Nanobody mutations at the surface of a bacterial ketosteroid isomerase

The target was a bacterial ketosteroid isomerase: MDTKIRLLEALYDRFNARDIDGVLASLTDDVAWANGMEGGHVHGPEAIRAYWTHQWSVIDPRVEPVGFHRRDGETVRVDVRQIVHDLKGTLLADAVVGHVFQFRGGKVARFDIEEA

The starting nanobody, numbered sequentially along its chain, was: EVQLLESGGGLVQPGGSLRLSCAASGRSSIIFGWAWFRQAPGKERELVSEIIGFYRKNYADSVKGRFTISRDNSKNTLYLQMNSLKPEDTAVYYCNALDVTRDDTYYYWGQGTLVTVSS

A model of the two together, with the target as the first chain:
């Protein structure tokens, strides 16, 4: 099927498994990654690693793709159920958001978040 | 510890507008969510609007289409733009921040700012 969709399915599985290195291997060196907590973007795999490591030290997010939508040859929108607990297991959020991925050379070069 | 200070309340005629601000100060932390609550005399405090993370916004049915919540991370400030105000919007408006740390989840409240809508 679509290799970009397969890559994204694996990316979500690896994120949920906390396999940082597995996710970063699918990203370009100059990737721009949306900061879902504060807005704006973090740039490059090292910044993304720091962002996620800090995020996971205070919350426990789980991301579940529920729909894939090709916008053009290099852009995929994913409808994602985001379920977030604190580290004690208290539910903080359960909502659907839009994830938009732009590819370059078979890797993710940009990630943006849209409202559902 | 986070301190919240609301401002922008006042007396306004029906149909008018106000913009509330809530400035956060104190130690650096992850504020997972922000909210505006309000409490009219003799009534329970009710949620008006909230932002969870940066992108997820919710509104009470009574204020949808009239109120807009927003945040400015560079100023560490939450806003509530209130348009088409009605007498039933009269209340003390409270800012609330949900701070999540490694050890626990904390809710911080401001002191409140009074909004009075009357002719």
């Amino acid at each position: 099927m679509d290799t970009k969709i397969r890559l994204l399915e694996a990316l979500y599985d690896r994120f949920n498994a906390r396999d940082i290195d597995g996710v970063l291997a699918s990203l370009t060196d100059d990737v721009a990654w949306a900061n879902g907590m504060e807005g704006g973007h973090v740039h490059g795999p090292e910044a993304i690693r720091a962002y996620w490591t800090h995020q996971w030290s205070v919350i426990d997010p789980r991301v579940e793709p529920v729909g894939f939508h090709r916008r053009d040859g290099e852009t995929v929108r994913v409808d994602v159920r985001q379920i977030v607990h604190d580290l004690k297991g208290t539910l903080l959020a359960d909502a659907v958001v839009g994830h938009v991925f732009q590819f370059r050379g078979g890797k993710v070069a940009r990630f943006d978040i849209e409202e559902a | 510890e986070v301190q919240l200070l609301e401002s922008g309340g006042g007396l306004v005629q029906p149909g008018g507008s106000l913009r509330l601000s809530c400035a956060a100060s104190g130690r650096s932390s992850i504020i997972f969510g922000w909210a505006w609550f309000r409490q009219a005399p003799g009534k329970e405090r009710e949620l008006v609007s909230e932002i969870i993370g940066f992108y997820r916004k919710n509104y009470a049915d009574s204020v949808k289409g009239r109120f807009t919540i927003s945040r400015d991370n560079s100023k560490n400030t939450l806003y509530l733009q209130m348009n088409s105000l009605k007498p039933e919007d009269t209340a003390v408006y409270y800012c609330n921040a949900l701070d999540v740390t490694r050890d626990d989840t904390y809710y911080y409240w401001g002191q409140g700012t009074l909004v009075t809508v009357s002719s």

Every structure and effect on binding described here was computed by a predictive model, and none was measured.

The first variant, F32W+F54I+V100L+R102E, ranked far worse than the starting design, and the model could not place it reliably. Originally, the binder's Phe32 (CDR1) and Val100 (CDR3) had shared a hydrophobic patch around target Ile59 and Leu92, while Phe54 (CDR2) had made a backbone hydrogen bond with target Gly36. Larger side chains may have crowded that patch, but no single mutation could be blamed.

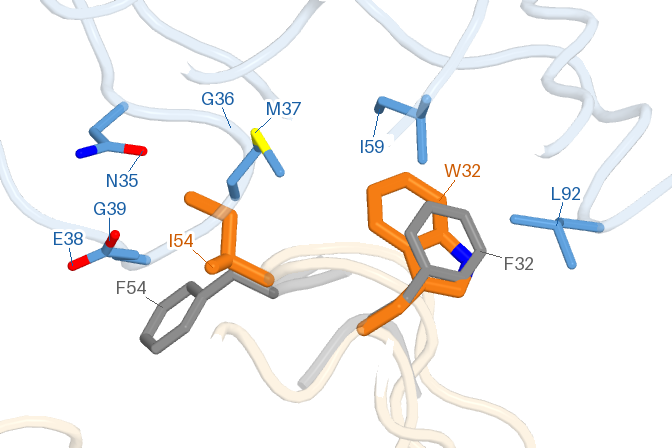
F32W and F54I near target Gly36, Met37, Ile59 and Leu92, with old side chains gray, new ones orange and target residues blue. Each close-up shows one of several predicted models, with close polar atoms joined by dashes; the text counts only contacts that most of the models share.

F32H+G53W+Y55K+L98R was also much less likely to bind, by the model, and gave no dependable pose. It put a polar ring at binder position 32 and a charge in place of CDR2 Tyr55, which had rested on target Gly36 and Ile113. Either could have cost hydrophobic contact.

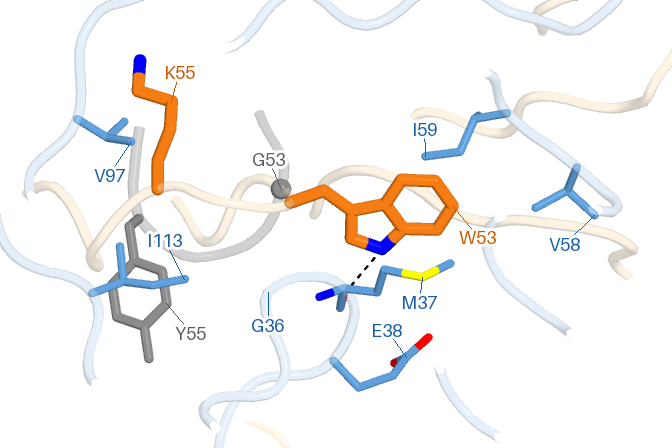
Y55K and G53W near target Gly36, Met37 and Ile113.

R56P, in CDR2, was predicted to strengthen binding and became the best design so far. The arginine had lain against target Ala95, whereas the proline met Val97, Glu114 and Glu115. Binder Phe54 also moved from target Glu38 and Gly39 onto Gly36, Met37 and Gln55. Proline restricts the backbone, so it may have helped by reshaping the loop.

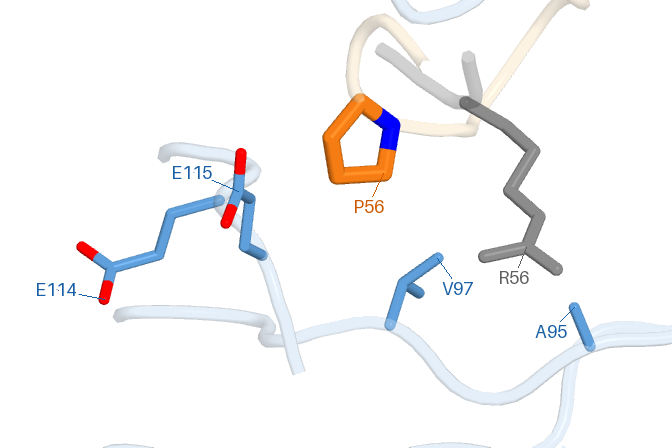
R56P near target Ala95, Val97, Glu114 and Glu115.

With F32Y+Y55Q+R102Y+D103Q, predicted binding was sharply reduced, and no trustworthy complex emerged. The binder's Tyr55 had by then been hydrogen bonding to the backbone of target Gln82 and covering Ala93, Ala95 and Val97. Glutamine lacks a broad ring for that surface, though the other mutations may have mattered as much.

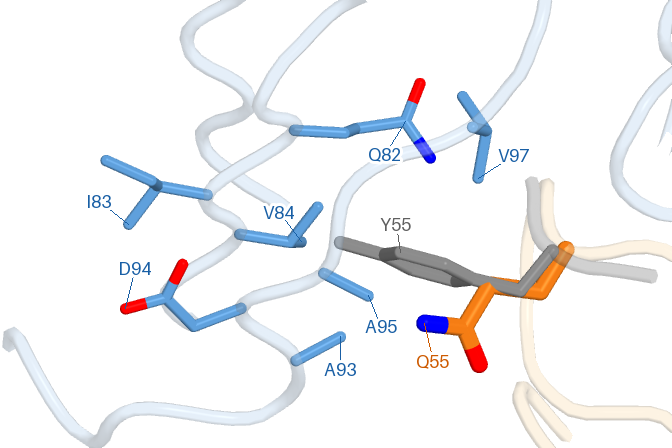
Y55Q near target Gln82, Ala93, Ala95 and Val97.

G53Y+F54L+Y55L+R102H ranked worse. The new Tyr53 hydrogen bonded to target Gln55, and His102 to the backbone of target Ser57. However, Leu54 lost the phenylalanine's contacts with target Met37, Gln55, Ile59 and Val84, and Leu55 touched only Ala95. The gains apparently did not repay the loss of two well-seated rings.

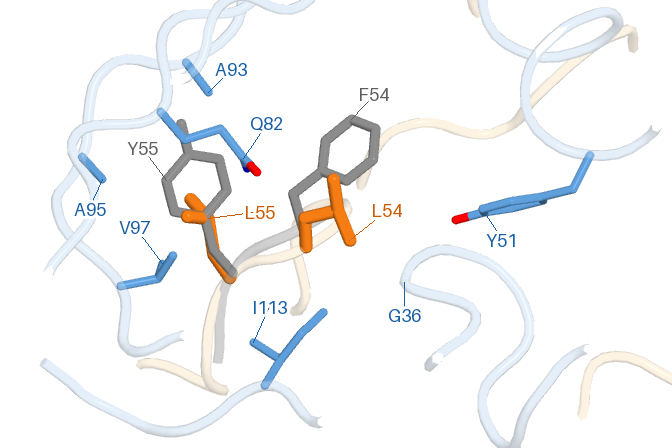
F54L and Y55L near target Gly36, Gln82, Ala95 and Ile113.

Predicted binding was next tested with G53I alone, and it improved. The CDR2 glycine had only grazed target Gly36, but isoleucine settled against Met37, and binder Phe32 regained contact with target Ala93. A branched hydrophobic side chain probably filled spare room beside the methionine. The mutation was kept.

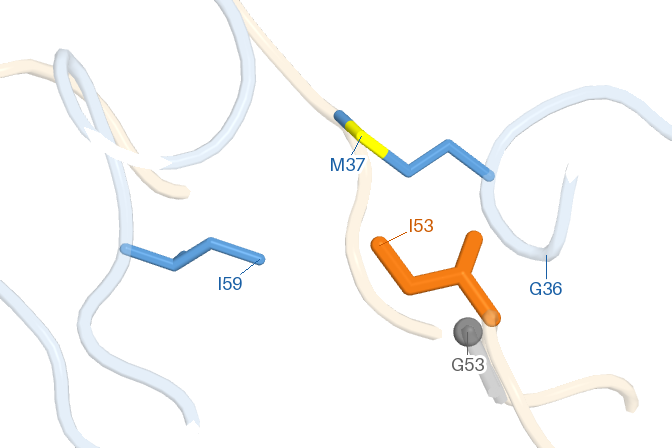
G53I near target Gly36, Met37 and Ile59.

S29G+Y55F+P56L+Y106E was more likely to bind, by the model, and became the best design so far. Phe55 kept the tyrosine's packing without its hydrogen bond, Leu56 touched target Glu114 as well as Glu115, and binder Ile30 gained target Ile59. Gly29 and Glu106 made no lasting contact. Extra packing may have explained the gain, but no mutation was isolated.

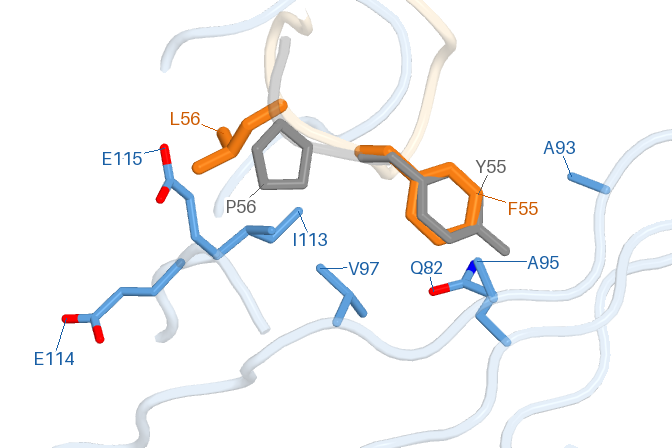
Y55F and P56L near target Gln82, Ala95, Glu114 and Glu115.

I30L, in CDR1, left predicted binding essentially unchanged and was not adopted. Leucine lay against target Met37, Val58 and Ile59 just as isoleucine had, suggesting that either shape suited this hydrophobic patch.

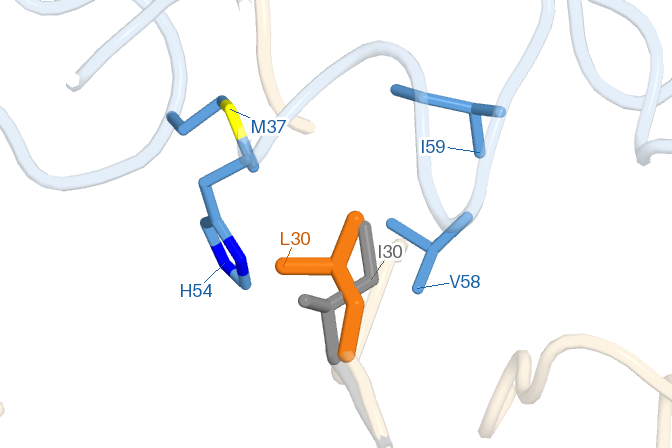
I30L near target Met37, Val58 and Ile59.

I30L+G33S+F55Y+L56P ranked better, and all four mutations were carried forward. Tyr55 restored the hydrogen bond to the target's Gln82 backbone, Pro56 rested on Glu115, and Ser33 made no steady contact. The contacts did not settle the cause, since the opposite swaps at 55 and 56 had also accompanied a gain. Ser33 might have acted indirectly on the loops.

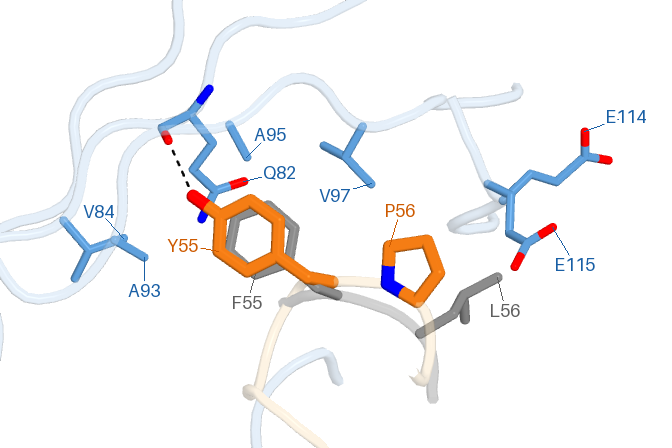
F55Y and L56P near target Gln82, Ala95, Glu114 and Glu115.

I53F+P56D+T101L+T105N was predicted to weaken binding greatly. Phe53 spread from target Met37 onto Ile59, Gln82 and Val84, while binder Phe54 slid off Gly36, Met37 and Gln55 toward Glu38 and Gly39. Asp56 scarcely reached the target, and the CDR3 contacts changed little. The new ring may have displaced its neighbor.

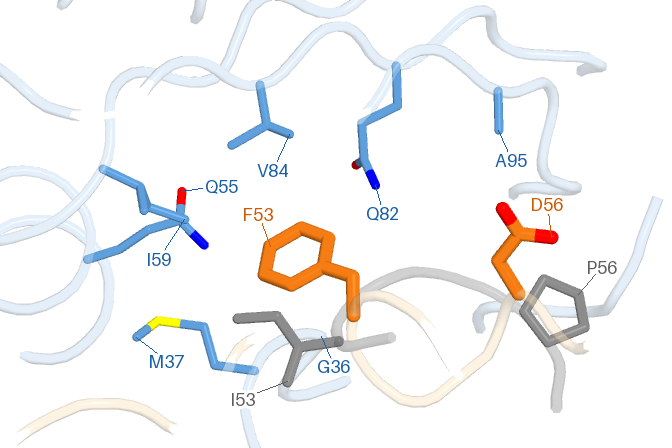
I53F and P56D near target Met37, Ile59, Val84 and Ala95.

P56D by itself ranked about level with the best design so far, which stayed in place. Aspartate kept the contact with target Glu115 despite their like charges. Proline was therefore not essential, and this mutation alone did not account for the previous variant's drop.

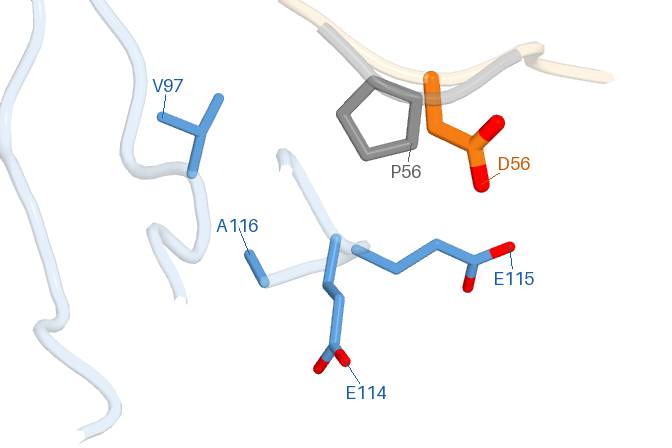
P56D near target Val97, Glu114 and Glu115.

D103G, in CDR3, made no appreciable difference to predicted binding and was set aside. The hydrogen bond to target Lys88 came from the binder's backbone, so glycine could make it too.

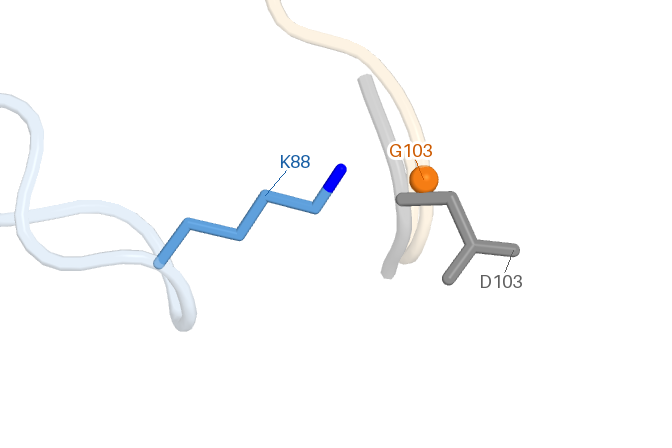
D103G beside target Lys88.

L30I+F54G+Y55F+T105S was less likely to bind, by the model. Gly54 lost both the backbone bond with target Gly36 and the ring's broad packing. Phe55 gave up the bond to target Gln82, Ile30 lost Met37 and Ile59, and Ser105 still bonded to Asp86. The emptied space at position 54 was a plausible cause.

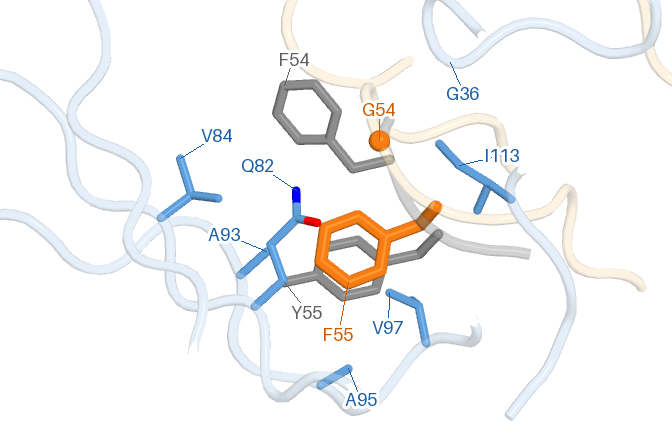
F54G and Y55F near target Gly36, Gln82, Val84 and Ala95.

F54Y reduced predicted binding. Tyrosine hydrogen bonded to target Gln55 and reached Pro61, but lost the backbone bond with Gly36 and the packing on Met37 and Val84. The binder's framework Asn73 also lost its bond to the backbone of target Glu38. Accommodating one added hydroxyl seemed to pull the residue out of position.

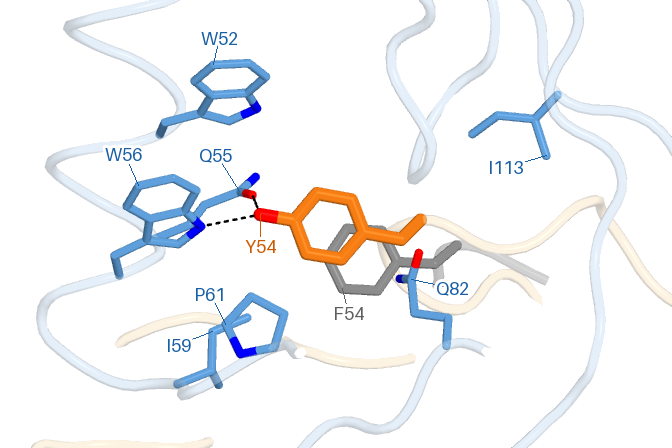
F54Y near target Gln55, Ile59, Pro61 and Gln82.

L30R+T101S+R102Q+T105K ranked far worse. Arg30 only brushed target Val58, where leucine had covered Met37, Val58 and Ile59. Lys105 lay against target Thr90 and lost the threonine's hydrogen bond to Asp86, despite the attractive charge. Positions 101 and 102 had little contact to lose, so the two long, charged replacements were the likelier causes.

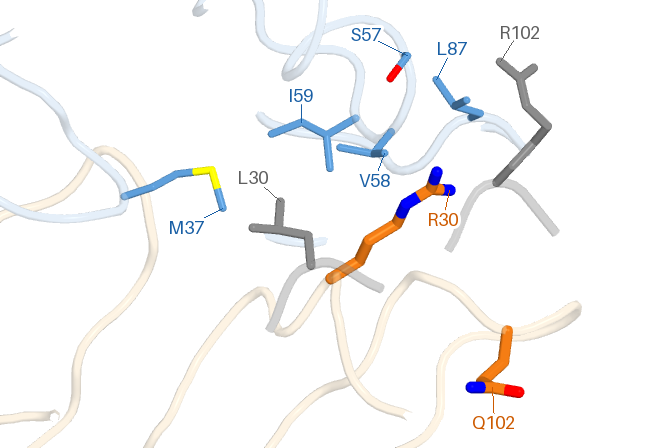
L30R and R102Q near target Met37, Ser57, Val58 and Ile59.

For F32L+P56T+L98R+V100D, the model predicted much weaker binding. Leu32 kept target Leu92 but lost Val84 and Ala93. Asp100 left Leu92 and sat near the like-charged target Asp86, and binder Tyr55 lost its hold on Gln82. A new salt bridge from binder Lys57 to target Glu115 apparently could not make up for these losses.

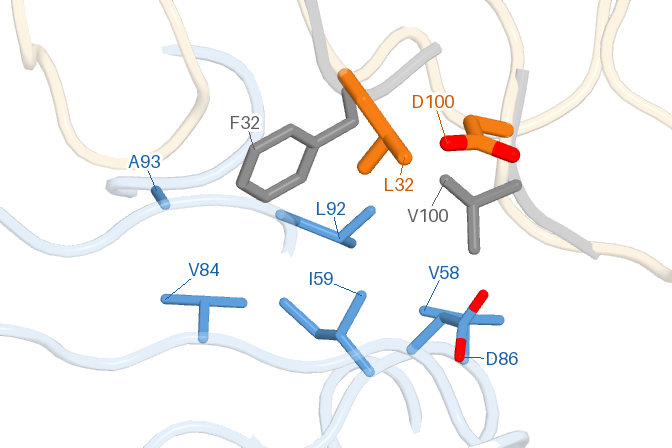
F32L and V100D near target Val84, Asp86, Leu92 and Ala93.

F32Y+I53L+P56R+L98A was far less likely to bind, by the model, and the pose shifted. Tyr32 and Leu53 kept their predecessors' contacts, but Arg56 hardly touched the target and Ala98 had no steady contact. Binder Phe54 slipped back toward target Glu38 and Gly39, where it had started. Restoring arginine may thus have undone the earlier rearrangement of CDR2.

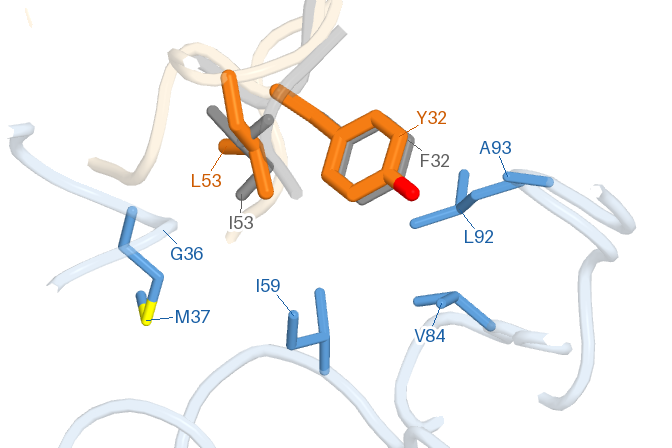
F32Y and I53L near target Met37, Ile59, Val84 and Leu92.

F32D+F54G+Y55L+K57I cut predicted binding steeply and left the model unsure of the pose. It removed three of the binder's interface rings and put a charge where Phe32 had met target Val84, Leu92 and Ala93. Too little hydrophobic contact probably remained.

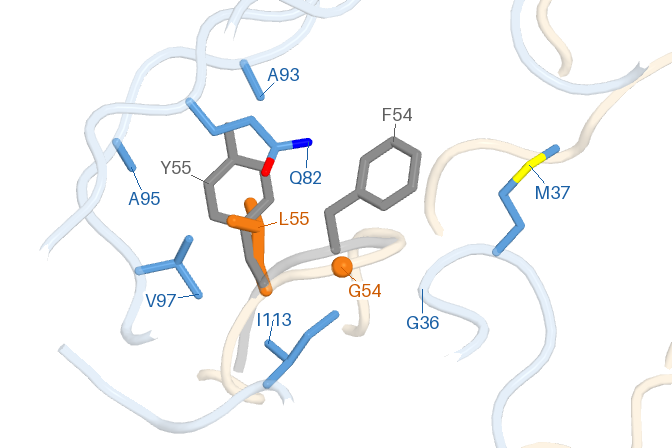
F54G and Y55L, laid onto the earlier design's pose, near target Gly36, Gln82 and Ala95.

S28T+F54D+Y55F+T105S ranked about the same as the best design so far and did not replace it. Asp54 lacked the ring's packing but kept the backbone bond with target Gly36 and added hydrogen bonds to target Tyr51 and Gln55. The earlier Gly54 variant, which also carried Y55F and T105S, had made none of these bonds and ranked worse. Well-placed polar contacts therefore seemed able to stand in for the ring.

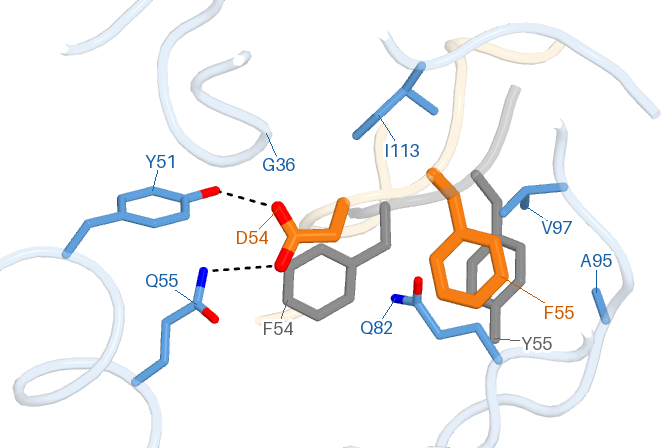
F54D and Y55F near target Gly36, Tyr51, Gln55 and Gln82.

The best design overall came from I30L+G33S+F55Y+L56P. It differed from the start by S29G+I30L+G33S+G53I+R56P+Y106E, ranked far better, and had a confidently predicted interface.

Its sequence was: EVQLLESGGGLVQPGGSLRLSCAASGRSGLIFSWAWFRQAPGKERELVSEIIIFYPKNYADSVKGRFTISRDNSKNTLYLQMNSLKPEDTAVYYCNALDVTRDDTEYYWGQGTLVTVSS

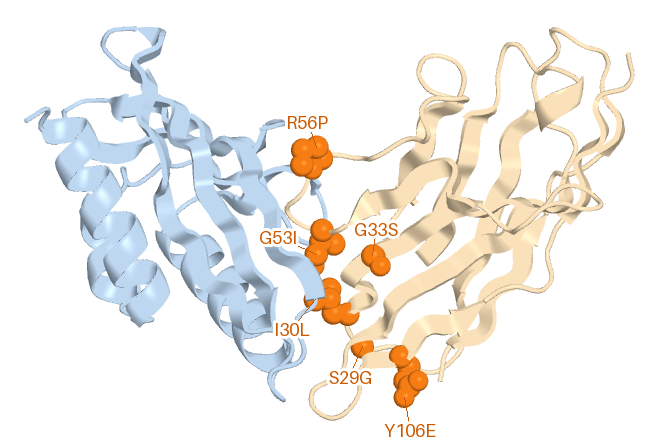
The whole final complex, with the target pale blue, the binder pale orange and side chains that differ from the start as orange spheres.

The predictions favored a largely hydrophobic interface centered on CDR2. Binder position 53 did best with isoleucine against target Met37. Position 54 favored phenylalanine, packing on target Met37, Gln55, Ile59 and Val84 while bonding to the Gly36 backbone, although aspartate was tolerated in one combination. Position 55 favored tyrosine or phenylalanine over target Gln82, Ala93 and Ala95. Position 56, beside target Glu115, did better with proline than arginine and also accepted aspartate or, in combination, leucine.

In CDR1, the model favored leucine or isoleucine at 30, against target Met37, Val58 and Ile59, and phenylalanine at 32, against Val84, Leu92 and Ala93. Every variant that replaced Phe32 ranked far worse, though each carried other mutations. In CDR3, Val100 covered target Leu92, Thr105 hydrogen bonded to Asp86, and position 103 needed only its backbone to hold Lys88. Framework Arg71 and Asn73 bonded to the backbone of target Met37 and Glu38.

The predictions argued against tyrosine at binder position 54 and arginine at 56. Less directly, they disfavored aromatic rings at 53, glycine at 54, loss of the ring at 55, lysine at 105, and charges at 30, 32 or 100. A new contact seldom seemed worthwhile if it unseated the residues around it.